User: The target is a DUF4325 domain-containing protein from Bacteroidota.

Target sequence: MSQVRINIVDIIGTSNAIIQKFGNQIFEVASSYLNAGSSIVLDFHSISNLTSGFCNASIGQLYTKYPSIASANIVIENIDQSSVWYEKIQDSIVLAQNPEKAVIIDNAILALFD

Starting minibinder: MTELELAERIKGHIRTYEVVKKEYDKSYKEGDEELTELLYDIMNSLKGEAKNLFAHGDVANILKLIAKIN

Modelled complex:
Amino acid sequence: MSQVRINIVDIIGTSNAIIQKFGNQIFEVASSYLNAGSSIVLDFHSISNLTSGFCNASIGQLYTKYPSIASANIVIENIDQSSVWYEKIQDSIVLAQNPEKAVIIDNAILALFD
Amino acid sequence: MTELELAERIKGHIRTYEVVKKEYDKSYKEGDEELTELLYDIMNSLKGEAKNLFAHGDVANILKLIAKIN
Repeated sequence: MSQVRINIVDIIGTSNAIIQKFGNQIFEVASSYLNAGSSIVLDFHSISNLTSGFCNASIGQLYTKYPSIASANIVIENIDQSSVWYEKIQDSIVLAQNPEKAVIIDNAILALFD
Repeated sequence: MTELELAERIKGHIRTYEVVKKEYDKSYKEGDEELTELLYDIMNSLKGEAKNLFAHGDVANILKLIAKIN
């Protein structure tokens, strides 16, 4: 089983993993490797800031589109498992694994904010 | 965190979003592209944080609680 390391800081060009655009960049690179049959490591070394928007657009989107493949083939590295950042990542994964709830939430956000 | 606490935090983000949106609309009309992009990113960040708060509880119950908060 081949494994590909994705150095997030190198893909997005900044230590600030903070906007949806950056999350989508990671999604595109990671999805191409997952579709090719590789497993991946998402490596957070040198990342200084992380937001839920980035997590949802990157890791969340991978679990939404590839629920069986992502759960078996994505490893997260260089984030302390006791950290708020790790919690944000796990929240994104849990939400993506519950698409009926995710739709309900998206509709609530649209109704409340827009 | 209780569902009431979740609702209070989400309502706070809604209030902040409303303020930022007014500044976004102003900056967009004035053609300040740099400020417009920053304010748009802040608006999306507030939505993202609210989305994760909803994930911690029952959405219908949180919505009912938000409706009761002035």

Every structure and binding outcome here comes from prediction rather than measurement.

The binder's Ile66 rests against the target's Leu112. Before I order Ile66Met, does it hurt binding?

Advisor: No, it is predicted to be essentially neutral. Methionine keeps that hydrophobic contact, while binder Leu63 loses touch with target Ala108. The starting design stays.

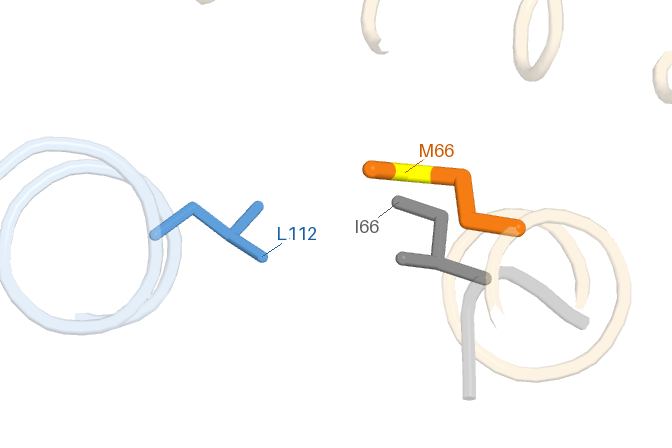
Ile66Met beside target Leu112, with the old side chain gray, the new one orange and the target blue. These views use one predicted model apiece and draw its polar contacts as dashes; the text follows the consensus of the predictions, so the two can differ.

User: Compared with the best design so far, does Ile66Val, at that same contact, improve binding?

Advisor: No, predicted binding is on a par. Valine also reaches target Leu112, suggesting that several hydrophobic side chains can serve here. Ile66 stays.

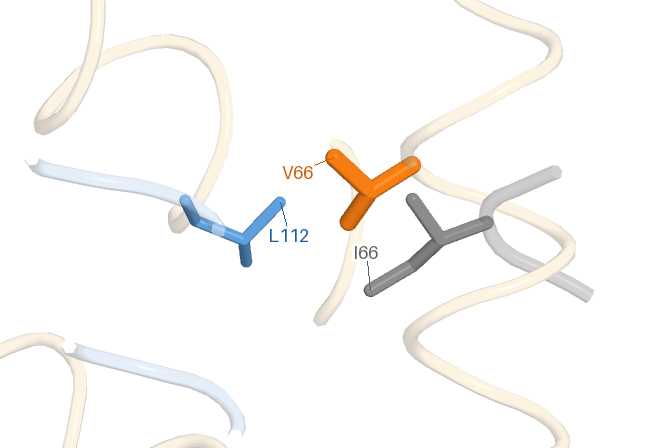
Ile66Val beside target Leu112.

User: Ala55, in the binder's second helix, makes a backbone hydrogen bond to target Lys101. Does Ala55Leu enhance binding?

Advisor: Yes, it enhances predicted binding and is carried forward. Leucine keeps that bond and settles against target Asp91, Val94 and Leu95, probably covering surface that alanine cannot reach. Binder Lys51 also gains contact with target Ile109, although binder Asn52 loses its hydrogen bond to target Asn56, and binder Val59 leaves target Ile105.

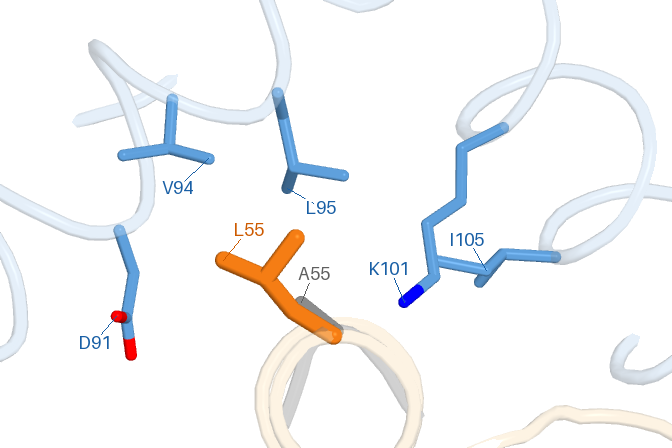
Ala55Leu with target Asp91, Val94, Leu95 and Lys101.

User: Asp25, in the binder's first helix, has no lasting contact with the target. Does Asp25Glu reduce affinity?

Advisor: No, it leaves computed affinity about as it is. Glutamate keeps the charge and likewise finds no partner, so the change is not kept.

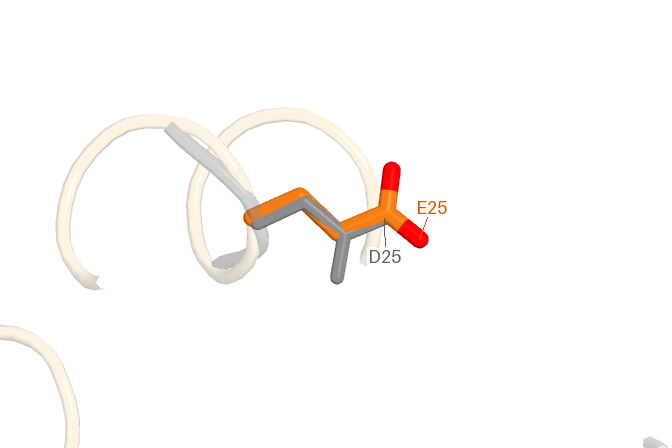
Asp25Glu, with the old binder laid onto the new pose and no target residue close enough to draw.

User: Binder Gly48 only grazes target Ser52. Could Gly48Ala cost the binder some grip?

Advisor: No, the modelled grip tightens, and this candidate becomes the best design so far. The added methyl group sits against target Ser52, while binder Asn52 gains contact with that serine and recovers its hydrogen bond to target Asn56. Alanine may both fill a small gap and steady the second helix.

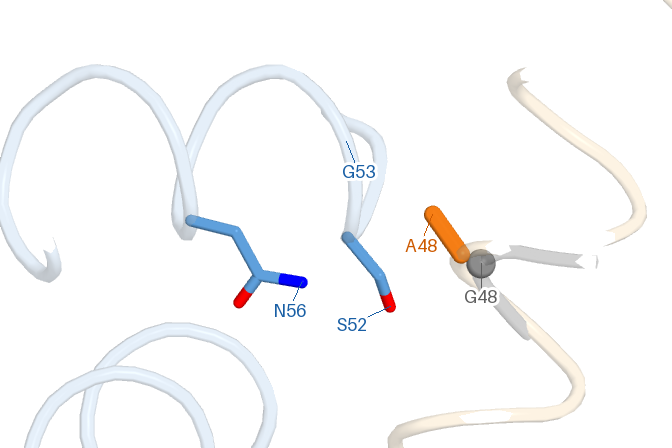
Gly48Ala with target Ser52, Gly53 and Asn56.

User: Binder Leu55 lies against target Asp91, Val94 and Leu95. Before I put Leu55Phe on the order sheet, does it hurt binding?

Advisor: Yes, predicted binding suffers. The ring keeps target Val94 and Leu95 and reaches Asn98, Lys101 and Ile105, but leaves Asp91. Binder Lys51 and Asn52 also lose their packing against target Ile109 and Ser52, respectively. The extra bulk may unsettle its neighbours, and Leu55 stays.

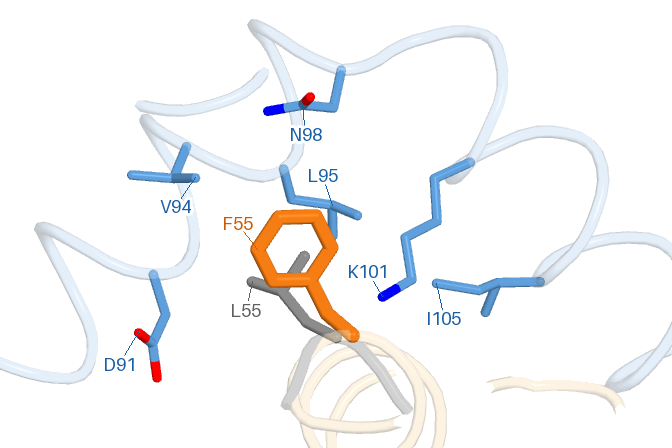
Leu55Phe with target Asp91, Val94, Leu95, Asn98, Lys101 and Ile105.

User: Val59, in the binder's third helix, contacts target Ile104. Does Val59Leu bind better than the best design so far?

Advisor: No, computed binding is comparable, so valine stays. Leucine only skims target Ile104 and Ala108, and binder Phe54 loses contact with that alanine. Binder Leu55 trades its backbone bond to target Lys101 for packing against it. The larger side chain seems merely to rearrange contacts.

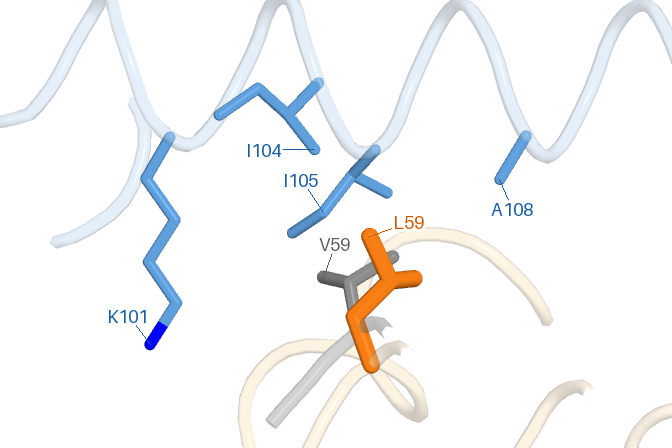
Val59Leu with target Lys101, Ile104, Ile105 and Ala108.

User: Ser45, in the binder's second helix, has no consistent target partner. Does Ser45Thr enhance binding?

Advisor: No, predicted binding is essentially unaltered, and serine stays. Threonine brushes target Ile18, Ile19, Gln20, Thr51 and Gly53, perhaps too lightly to matter. Binder Asp41 gains packing against target Gln20 and hydrogen bonds to the backbone of Gln20 and Lys21, while binder Leu55 loses its backbone bond to target Lys101.

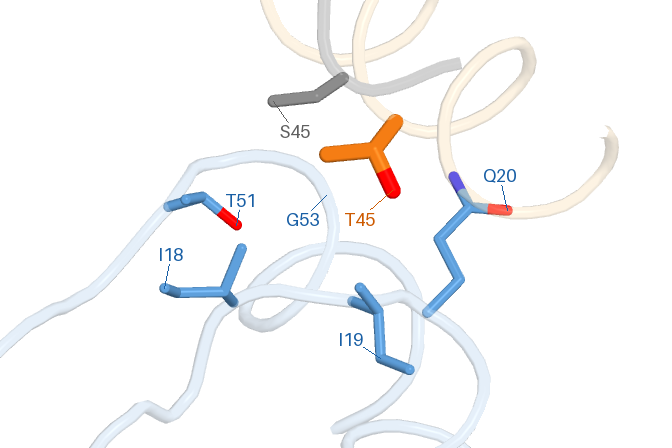
Ser45Thr with target Ile18, Ile19, Gln20, Thr51 and Gly53.

User: Binder Ala48 sits against target Ser52. Does Ala48Tyr reduce affinity?

Advisor: Yes, it reduces predicted affinity. Tyrosine spreads over target Ser52, Gly53 and Asn56, but binder Asn52 loses its packing against that serine and its hydrogen bond to that asparagine. The ring probably crowds out a useful neighbour, so alanine remains.

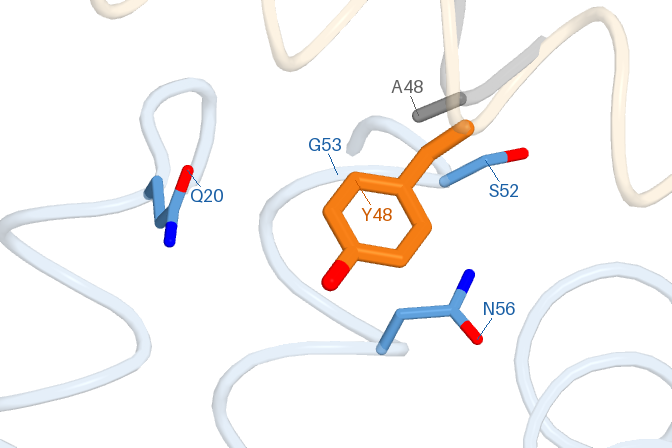
Ala48Tyr with target Gln20, Ser52, Gly53 and Asn56.

User: Leu63, in the binder's third helix, meets target Ala108 and Leu112. Could Leu63Phe cost some grip?

Advisor: No, the modelled grip stays much as before. Phenylalanine keeps both partners and adds target Ala111, while binder Lys51 loses target Ile109. There seems to be room for a ring but no net benefit, and leucine stays.

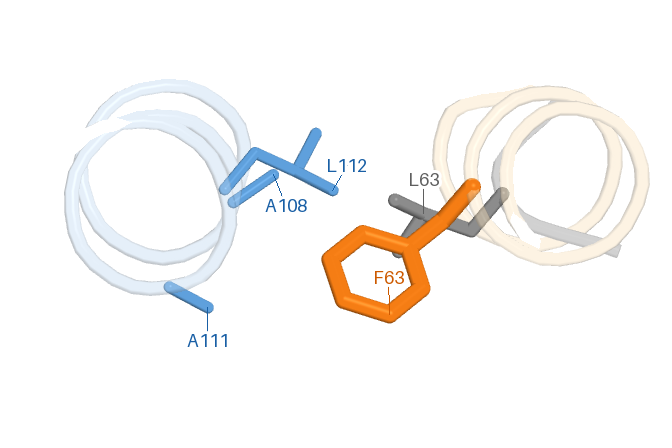
Leu63Phe with target Ala108, Ala111 and Leu112.

User: Binder Leu55 still covers target Asp91, Val94 and Leu95. Before I order Leu55Arg, does it hurt binding?

Advisor: Yes, predicted binding suffers greatly. Arginine forms a salt bridge with target Asp91 and still touches Val94, but loses Leu95. The bridge probably cannot repay the cost of drawing a charge out of water onto a partly hydrophobic patch. Leucine stays.

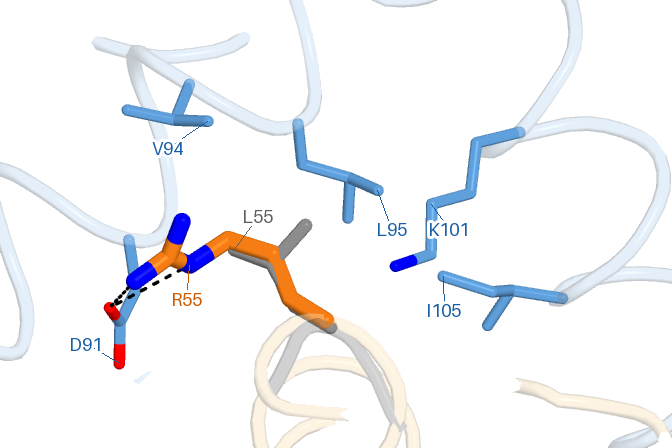
Leu55Arg with target Asp91, Val94 and Leu95.

User: Binder Glu49 touches target Ser52, hydrogen-bonds to its side chain and backbone, and forms a salt bridge with target Lys88. Does Glu49Ile improve on the best design so far?

Advisor: No, computed binding declines. Isoleucine hardly reaches target Ser52, and binder Asn52 stops packing there too. The likely cause is that a hydrocarbon side chain can supply neither the hydrogen bonds nor the salt bridge. Glutamate is retained.

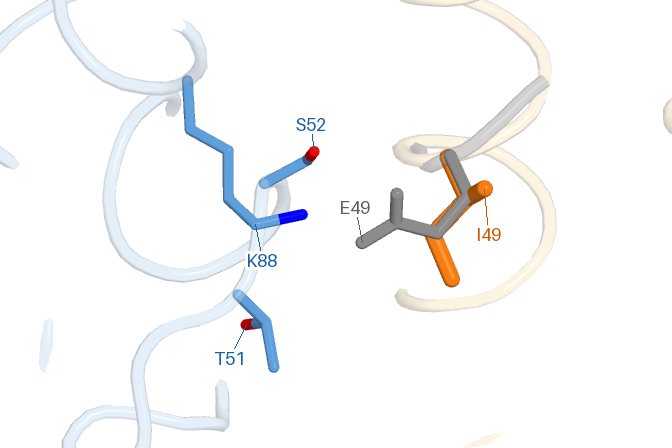
Glu49Ile with target Thr51, Ser52 and Lys88.

User: Back at the binder leucine facing target Asp91, Val94 and Leu95, does Leu55Gln enhance binding?

Advisor: No, it reduces predicted binding. Glutamine touches target Asp91 and hydrogen-bonds to its backbone, but gives up Val94 and Leu95. Binder His56 also stops packing against that aspartate. A polar bond appears to be a poor exchange for hydrophobic coverage here, so leucine remains.

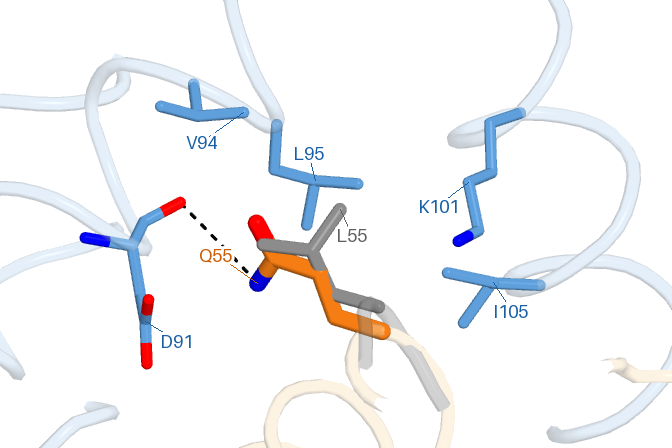
Leu55Gln with target Asp91, Val94 and Leu95.

User: Binder Lys51 runs along target Leu95, Ile105 and Ile109 and forms a salt bridge with Asp106. Does Lys51Arg reduce affinity?

Advisor: Yes, it reduces expected affinity, and lysine stays. Arginine keeps the bridge and the other partners except target Ile109, while binder Leu55 gains packing against target Lys101. Its broad, flat tip may fit less well, but the contacts do not fully explain the drop, since Leu63Phe loses the same contact without penalty.

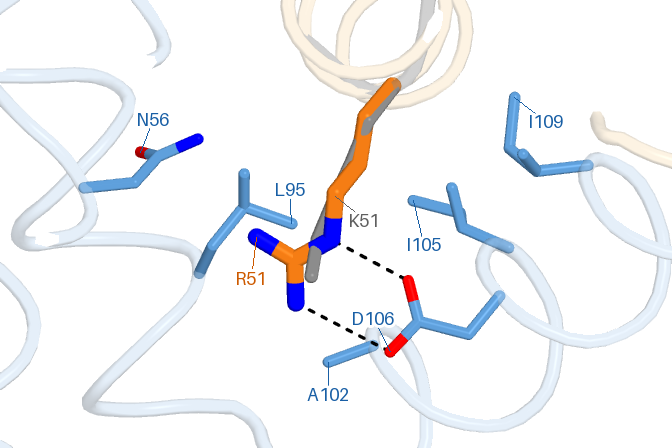
Lys51Arg with target Leu95, Ile105, Asp106 and Ile109.

User: Leu6, in the binder's first helix, makes no sustained target contact. Could Leu6Ile loosen the grip?

Advisor: No, the predicted grip stays about the same, probably because isoleucine also lies away from the interface. The change is not kept.

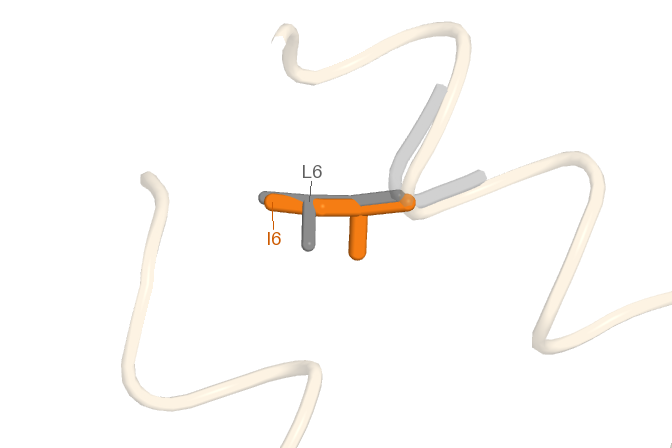
Leu6Ile, with no target residue close enough to draw.

User: Binder Asn44 just brushes target Gln20. Before Asn44Gln goes on the order sheet, does it hurt binding?

Advisor: No, it is essentially neutral in the predictions. The longer amide still only grazes target Gln20, so its extra reach seems to add nothing. Asparagine stays.

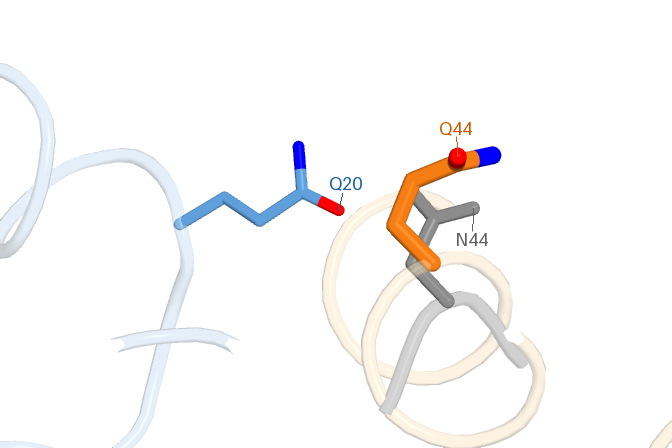
Asn44Gln beside target Gln20.

User: Binder Lys47 lies against target Ile109 and Phe113 and forms a salt bridge with Asp114. Compared with the best design so far, does Lys47Arg improve binding?

Advisor: No, modelled binding is on a par. Arginine preserves all those interactions, suggesting that either long, positive side chain suits this spot. Lysine is retained.

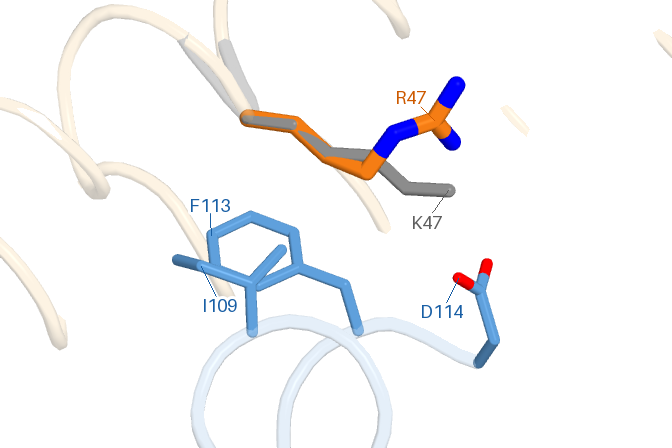
Lys47Arg with target Ile109, Phe113 and Asp114.

User: Binder Ser45 still lacks a regular partner on the target. Does Ser45Asp enhance binding?

Advisor: Yes, it enhances predicted binding and is carried forward. Aspartate nestles against target Ile19 and Thr51, both in loops, and hydrogen-bonds to Thr51 and the backbone of Ile19. Its carboxylate probably reaches hydrogen-bond donors that the shorter serine and threonine cannot engage well.

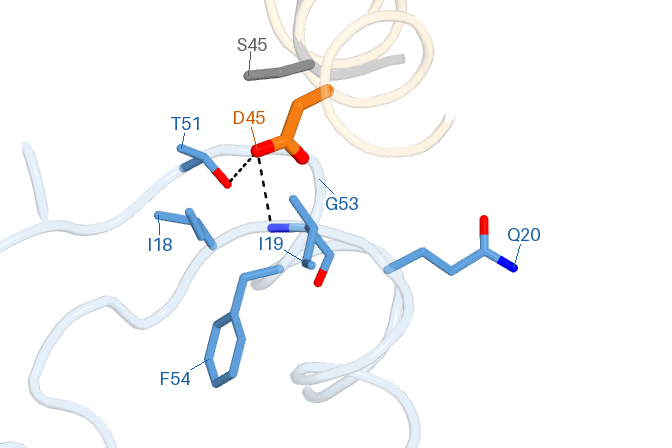
Ser45Asp with target Ile18, Ile19, Gln20 and Thr51.

User: Binder Leu46 makes only glancing contact with target Phe113. Does Leu46Ile reduce affinity?

Advisor: No, it leaves computed affinity about where it is. Isoleucine touches that ring just as lightly, so branching seems to matter little here. Leucine stays.

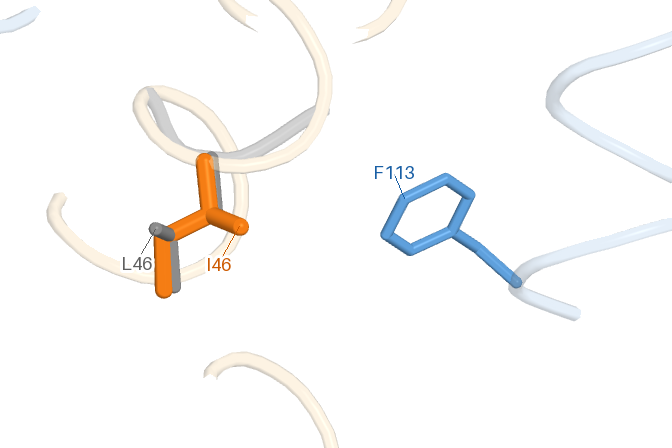
Leu46Ile beside target Phe113.

User: Which candidate is best overall?

Advisor: The one carrying Ser45Asp+Gly48Ala+Ala55Leu. It is predicted to bind far better than the starting design, and its interface is modelled with confidence.

Final sequence: MTELELAERIKGHIRTYEVVKKEYDKSYKEGDEELTELLYDIMNDLKAEAKNLFLHGDVANILKLIAKIN

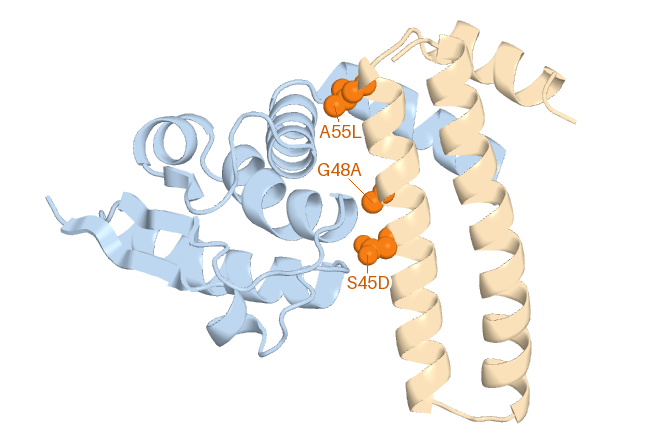
The final complex, with the target pale blue, the binder pale orange and the Ser45Asp+Gly48Ala+Ala55Leu side chains as orange spheres.

User: What does this target want from a binder?

Advisor: The predictions favor an interface carried mainly by the binder's second helix. They prefer aspartate at binder position 45 to bond with target Ile19 and Thr51, a small alanine at 48 against target Ser52, and glutamate at 49 for target Ser52 and Lys88. Lysine at 51 combines hydrophobic packing with a bridge to target Asp106, while leucine at 55 covers target Val94 and Leu95. At 47, either lysine or arginine pairs with target Asp114.

Binder Ile14, Tyr17, Ala50, Phe54, Val59, Leu63 and Ile66 cover the target's hydrophobic face from Ile104 to Phe113. Hydrophobic swaps at 59, 63 and 66 make little predicted difference, and the others are untested.

The predictions disfavor large rings at binder positions 48 and 55, isoleucine at 49, arginine at 51, and glutamine or especially arginine at 55. Conservative changes at the rim or away from the target bring no predicted gain. The favored side chains match the local chemistry and fill the available space without crowding their neighbours.